Side-chain replacements in a minibinder for RNA polymerase sigma-70 factor

The target is RNA polymerase sigma-70 factor from Cytophagales.

Target sequence: MSPKSIPVQSNLNAEQKIEFLFREYYAQLCRDVNKLLRDESLSEDLVQEVFIKVWEKKNHVEVDDRFIFYLKRSCYHAALKFLSSKSYRLETETDTNVSTTDKTDDQMLATELDIKIKSAIANLPEKTQLVFTLSRYEELSYKEIALQMGLSIKAIEKHMGKALKLLKSALNEHLLSLLILSDYFL

Starting binder sequence: MSKKKKKKERKLLRKLFKLFAKIRKEYVESKNNSEAAYEEYAEFMRRVWKRILKKIKEIKKEE

A model of the two together, with the target as the first chain:
Amino acid sequence: MSPKSIPVQSNLNAEQKIEFLFREYYAQLCRDVNKLLRDESLSEDLVQEVFIKVWEKKNHVEVDDRFIFYLKRSCYHAALKFLSSKSYRLETETDTNVSTTDKTDDQMLATELDIKIKSAIANLPEKTQLVFTLSRYEELSYKEIALQMGLSIKAIEKHMGKALKLLKSALNEHLLSLLILSDYFL
Amino acid sequence: MSKKKKKKERKLLRKLFKLFAKIRKEYVESKNNSEAAYEEYAEFMRRVWKRILKKIKEIKKEE
């Protein structure tokens, strides 16, 4: 049986805490982010960069559930920031302008759908993006999101309502249903 | 620590985390995350981590 028990923090210095957190949580964080990005290599690069930032602020590192959630939030924030970046937008525009004669009709539709969904999420206001992403991809309750973000439950409800309204506008109702309910998200 | 030394430290850590990720994928995951493979990976990681921490301390001492 592989022990995943959290060691007593007084026995670990900051550097050892980071080694433990990377060893135990890196793969899970990559899988979590990849639910959104659907690009394994990019997901790994972004999670690795989060750990570099954790190292730079190692005085704040803890091995507990609160800090592990902070890591998850940091990874999703990095992914959303990348999706909103000028570099990603330029690459996406190039891909949509590329000839599709080399792909099957199903592959073409899936690629176009993925681009539409990512673009719609990236165009949400920043805080609304994070609330929606935590709700959909981490399956956190509104109470949990509110606690973690320091917002009221009513503020979370407002963000989710705004997210769904804007996504419905950017995607037709069929695609929105697929985003929320389908195997595409699983 | 100087801006140049911080860049050097960052570059070293980026290479280290990329190496750890690669070894985990090529060894541990290829063996279905068996307990034995994970334990070997953890021991490897601890040894390399210790060596890299020593190098980081040397970078800081260079002034």

Every structure and every effect on binding described here is predicted by computation rather than measured.

1. What does A21G/Y38H/M45F/K60E do to the starting binder? Prediction: It is expected to reduce affinity greatly, so the starting binder remains the parent, the best design so far. H38 loses the tyrosine's hydrogen bonds to target R23 and E24, and G21 gives up most of the contact with target Y26. F45 keeps the methionine's partners, while E60 removes a positive charge near target K58 without forming a lasting contact. The losses may outweigh that relief, but no single replacement can be blamed.

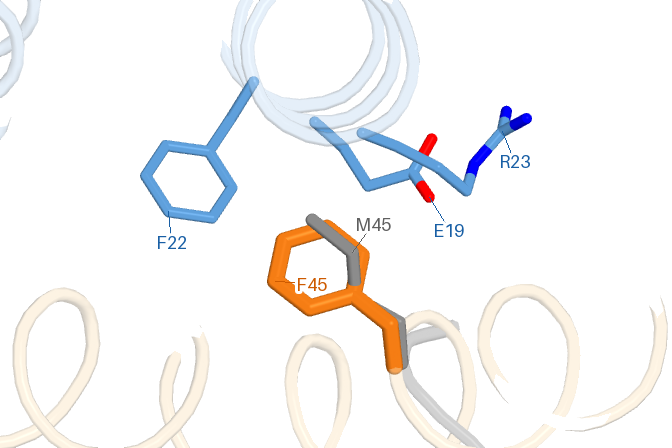
M45F beside target E19, F22 and R23, with the old side chain in gray, the new one in orange and target residues in blue. The close-ups each come from a single predicted structure, whose polar contacts are dashed; the text counts only contacts that most of the models share.

2. How does R24P, in the binder's first helix, fare? Prediction: This replacement is predicted to be severely damaging. Binder R24 only grazes target R23 and A27, yet with proline there the binder cannot be placed reliably on the target. Proline lacks the backbone hydrogen that helical bonding needs, so a distorted helix is a likelier cause than lost contacts.

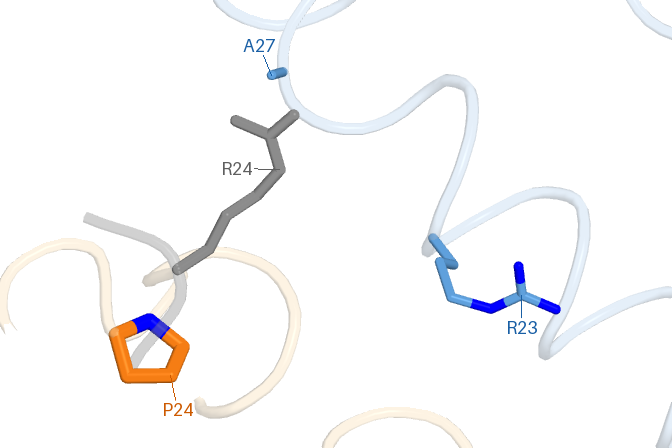
R24P near target R23 and A27, with the variant laid onto the parent's pose.

3. What follows from E9R/R10K? Prediction: A large drop in affinity is expected. In the parent, E9 hydrogen-bonds to target W55, and R10 forms salt bridges with target E49 and E56 while resting against I52. The variant has no dependable bound arrangement. Lysine may span the two acids less well than arginine, but its effect cannot be separated from the charge reversal at binder position 9.

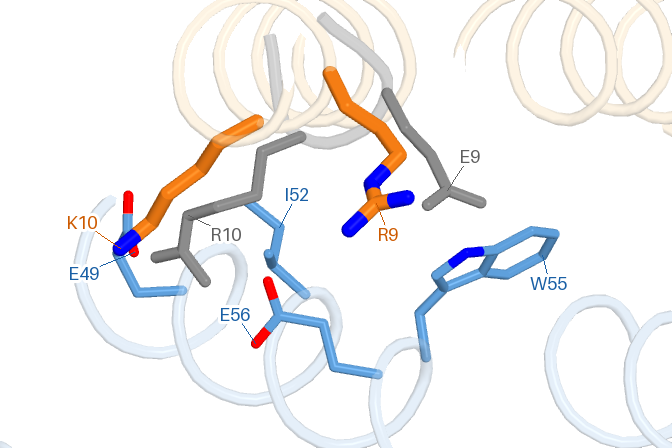
E9R/R10K with target E49, I52, W55 and E56.

4. How does R10Y/E29D/Y38W/W49L compare with the parent? Prediction: It is expected to reduce affinity. Y10 trades two salt bridges for a hydrogen bond to target E49, W38 loses the hydrogen bonds to target R23 and E24, and D29 makes no stable contact. L49 still meets target E15, E19 and W55, but loses I18 and the bond to the E15 backbone. New links from binder R14 to target D45 and Q48 apparently do not compensate.

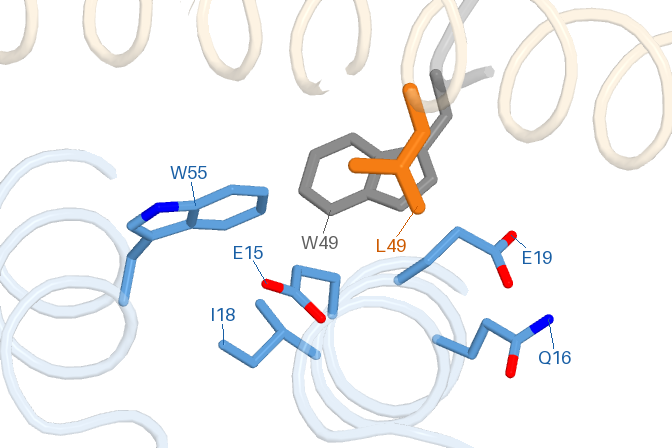
W49L among target E15, Q16, I18, E19 and W55.

5. What is the effect of K25Y alone? Prediction: It is predicted to be highly damaging. Binder K25 forms salt bridges with target E40 and E44, whereas tyrosine finds no consistent partner. Since nothing else is replaced, this suggests that a positive charge facing these acids matters.

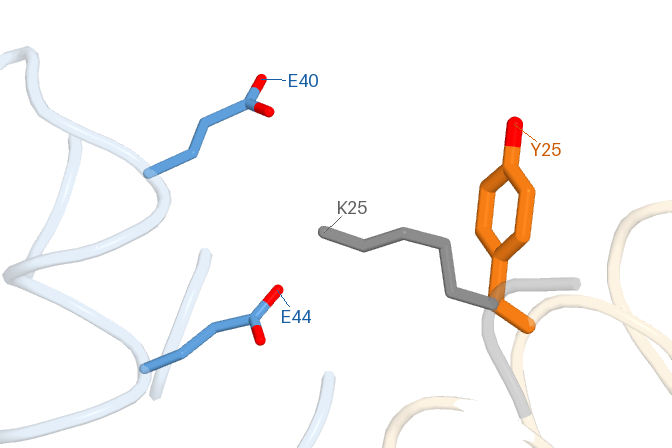
K25Y with target E40 and E44.

6. Does E29I/K60Y change binding? Prediction: The pair is expected to reduce affinity. Binder E29 only brushes target A27, and binder K60 lies near the similarly charged target K58. Neither new side chain engages the target, and binder Y38 loses its hydrogen bond to target R23. These small changes do not clearly explain the result.

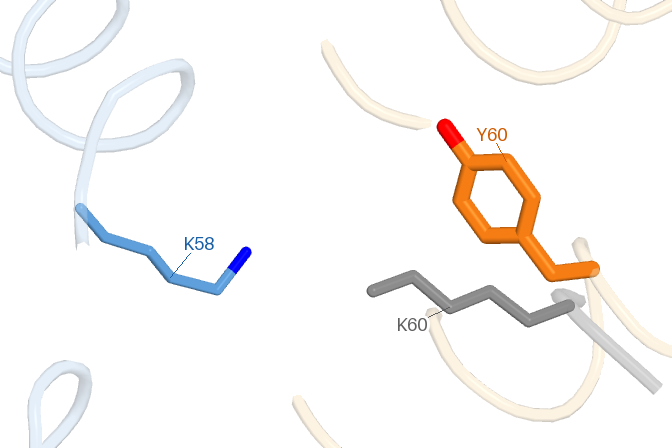
K60Y near target K58.

7. What happens with F20L/A21G? Prediction: This variant is expected to enhance affinity, and it becomes the parent. L20 keeps the contact with target F22, while G21 has little contact with target Y26. Elsewhere, binder L13, F17 and R24 gain packing against target I52, I18 and Y26 respectively, though binder E9, Y38 and M45 lose some. Smaller side chains may let the first helix settle more snugly, but neither replacement is tested alone.

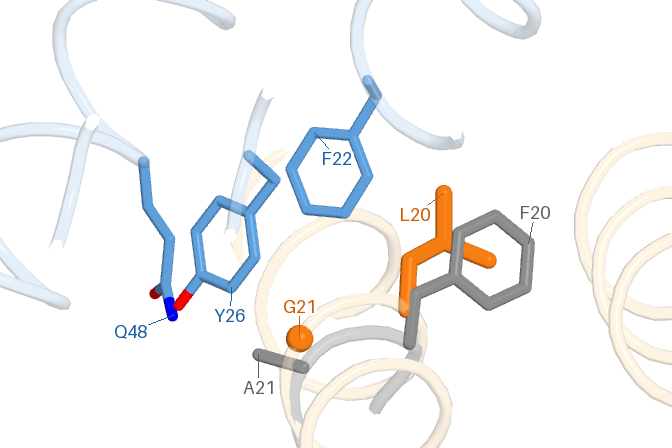
F20L/A21G with target F22, Y26 and Q48.

8. How does the new parent respond to E9Y/L13W/R24E/Y38D? Prediction: The combination is predicted to be very damaging. In the parent, E9 hydrogen-bonds to target W55, L13 lies against target I52 and W55, R24 meets target Y26 and A27, and Y38 bonds to target R23 and E24. No convincing complex emerges for the variant. Crowding by tryptophan, or two new acids facing an acid-rich surface, could be responsible.

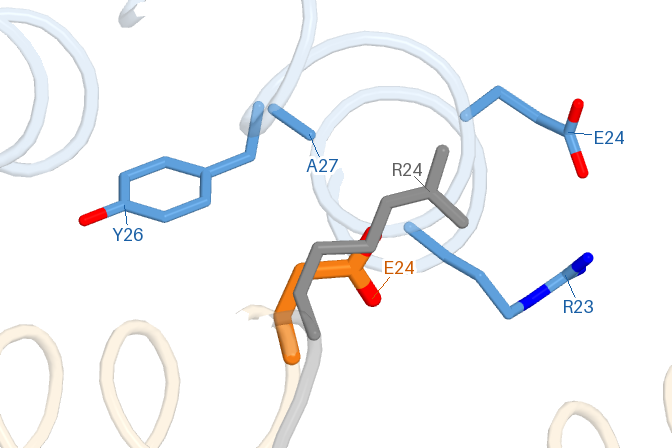
Binder R24E with target R23, E24, Y26 and A27.

9. What does L53V do in the binder's second helix? Prediction: It is predicted to be advantageous and is carried forward. Leucine touches target E15 and W55, while valine keeps only W55. The shorter side chain may fit the tryptophan without pressing a nonpolar group against the glutamate, although no new contact accounts for the gain.

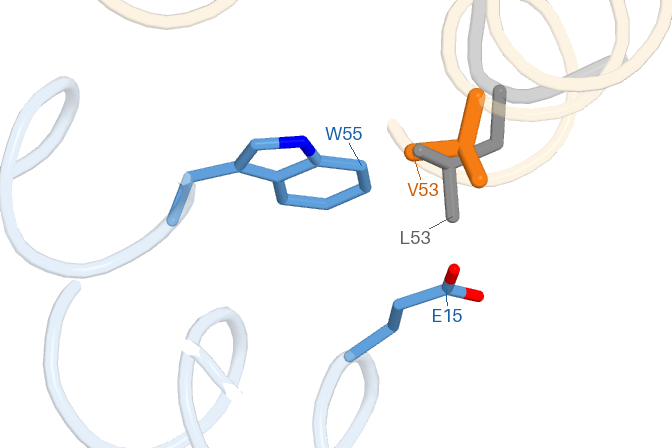
L53V beside target E15 and W55.

10. Does K57Q make a difference? Prediction: It is predicted to be tolerated, with affinity essentially unchanged, and the parent keeps K57. A salt bridge to target E15 becomes a hydrogen bond to the same residue. A neutral polar partner therefore seems to serve about as well as a charged one here.

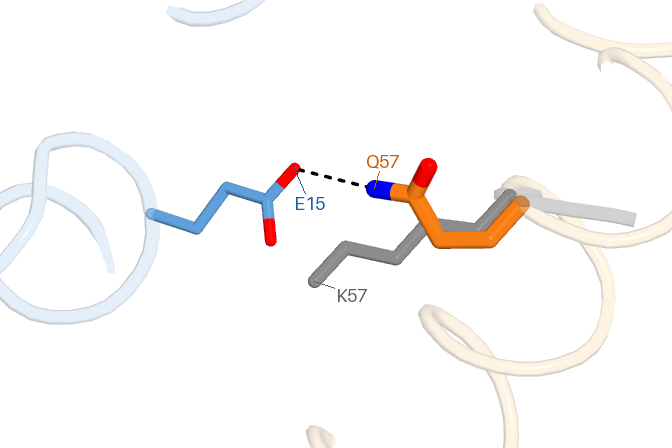
K57Q with target E15.

11. What comes of R10H/G21P/V53K/I56F? Prediction: Affinity is expected to fall sharply. The variant has no trustworthy placement, so its contacts cannot be read. H10 removes the arginine that pairs with target E49 and E56, and P21 puts proline inside a helix. K53 and F56 bring charge and bulk to positions that lie against target W55. Any of these could contribute.

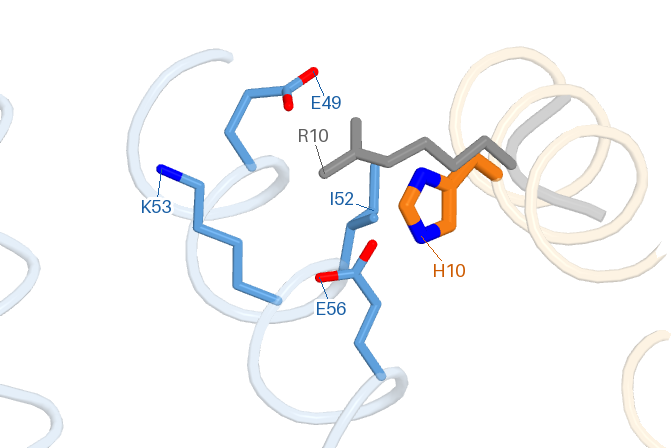
R10H with target E49, I52, K53 and E56.

12. Where does K18A/R24M/V28A/I56F stand against the parent? Prediction: It is predicted to be damaging. A18 stays marginal to the interface, and F56 still meets target W55. M24 keeps target Y26 but exchanges A27 for R23, and A28 loses a faint contact with target A27. Binder Y41 also loses its packing against target R23 and its hydrogen bond to that residue's backbone, so a poorer fit in this region is one possible cause.

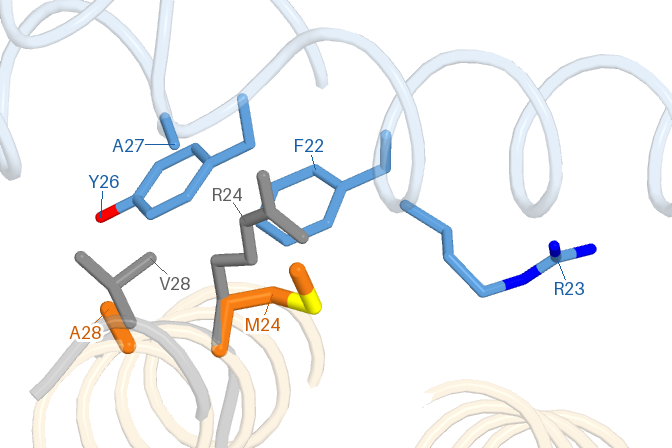
R24M/V28A with target F22, R23, Y26 and A27.

13. What is the result of R14Y/K18R? Prediction: The pair is expected to reduce affinity substantially. Y14 stays against target I52, but its link to target E49 is a hydrogen bond in place of a salt bridge. R18 gains a salt bridge to target D45, and the binder shifts on the target. The new charge pair may favor a poorer position, or simply fail to make up for the old one.

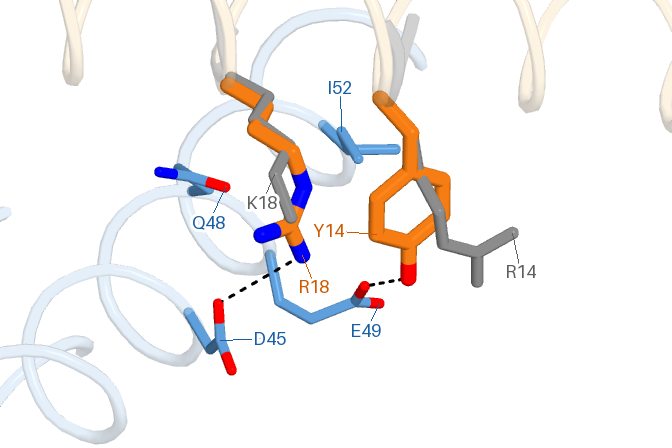
R14Y/K18R with target D45, Q48, E49 and I52.

14. How does R24Q/M45F affect binding? Prediction: Little change in affinity is expected, and the parent is retained. Q24 keeps the arginine's packing and adds hydrogen bonds to the target backbone at F22, R23 and A27, while F45 adds contact with target E19. However, binder A42 loses target R23, and binder E29 comes near the negative target E40. The gains and costs may cancel.

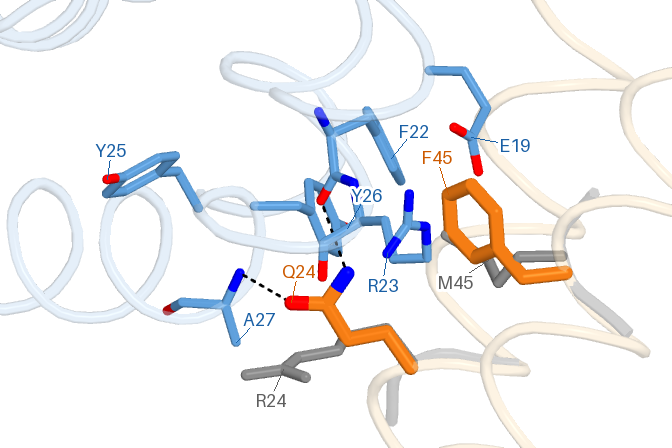
R24Q/M45F with target E19, F22, R23, Y25, Y26 and A27.

15. What does K8E/R24Q/A42M/K60E bring? Prediction: It is expected to enhance affinity, and all four replacements are kept. Q24 hydrogen-bonds to the target backbone at R23 and A27, M42 lies against target R23 as alanine does in the parent, and position 8 stays out of contact. E60 turns a likely repulsion from target K58 into a salt bridge and hydrogen-bonds to target W55. Together these plausibly outweigh the hydrogen bonds lost by binder E9 and Y38 and the approach of binder E29 to target E40, though none can be credited alone.

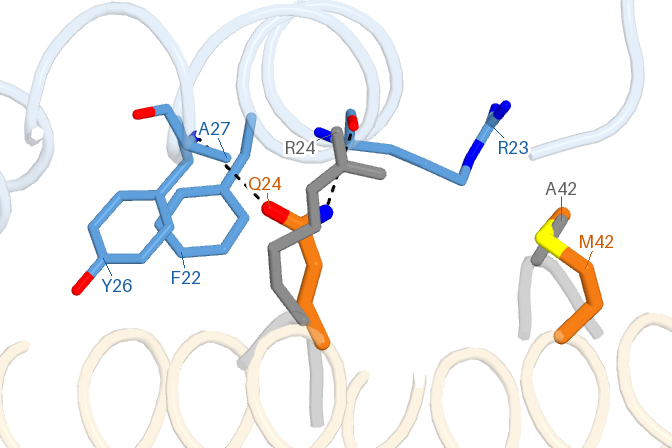
R24Q/A42M with target F22, R23, Y26 and A27.

This last variant is the best overall and carries K8E/F20L/A21G/R24Q/A42M/L53V/K60E. Its interface is modelled with confidence, and its predicted binding is far better than that of the starting binder.

Final binder sequence: MSKKKKKEERKLLRKLFKLLGKIQKEYVESKNNSEAAYEEYMEFMRRVWKRIVKKIKEIEKEE

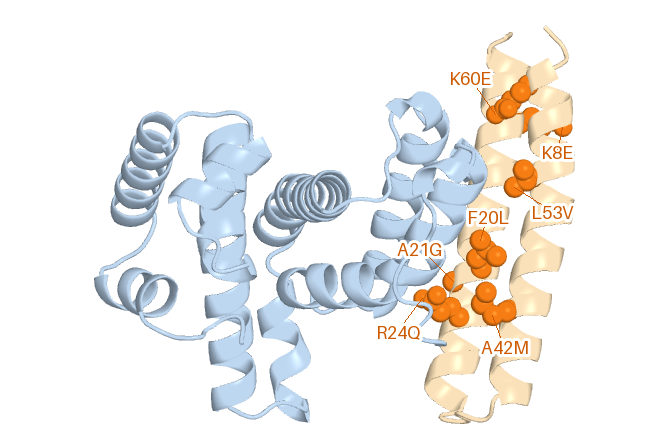
The final complex, with the target in pale blue, the binder in pale orange and the side chains that differ from the start as orange spheres.

What does this target want from a binder? The predictions favor a nonpolar center flanked by matched charges. Binder F17 lies against target I18, F22, Q48, F51 and I52, and binder W49 against target E15, I18, E19 and W55. Aliphatic side chains complete this center, with binder L13, V53 and I56 around target W55 and binder L20 on target F22. Smaller residues are favored at binder position 53 and, as a pair, at 20 and 21.

Around the center, the predictions favor positive binder residues opposite the target's acids: R10 facing E49 and E56, R14 facing E49, and K25 facing E40 and E44. Of these, only K25 is tested alone. Binder Q24 on the target backbone, M42 against target R23 and E60 opposite target K58 are favored as part of one combination, while position 57 accepts lysine or glutamine. The predictions argue against proline in the first helix, against aromatic residues in place of the charges at 10, 14 and 25, and, less directly, against shrinking binder W49.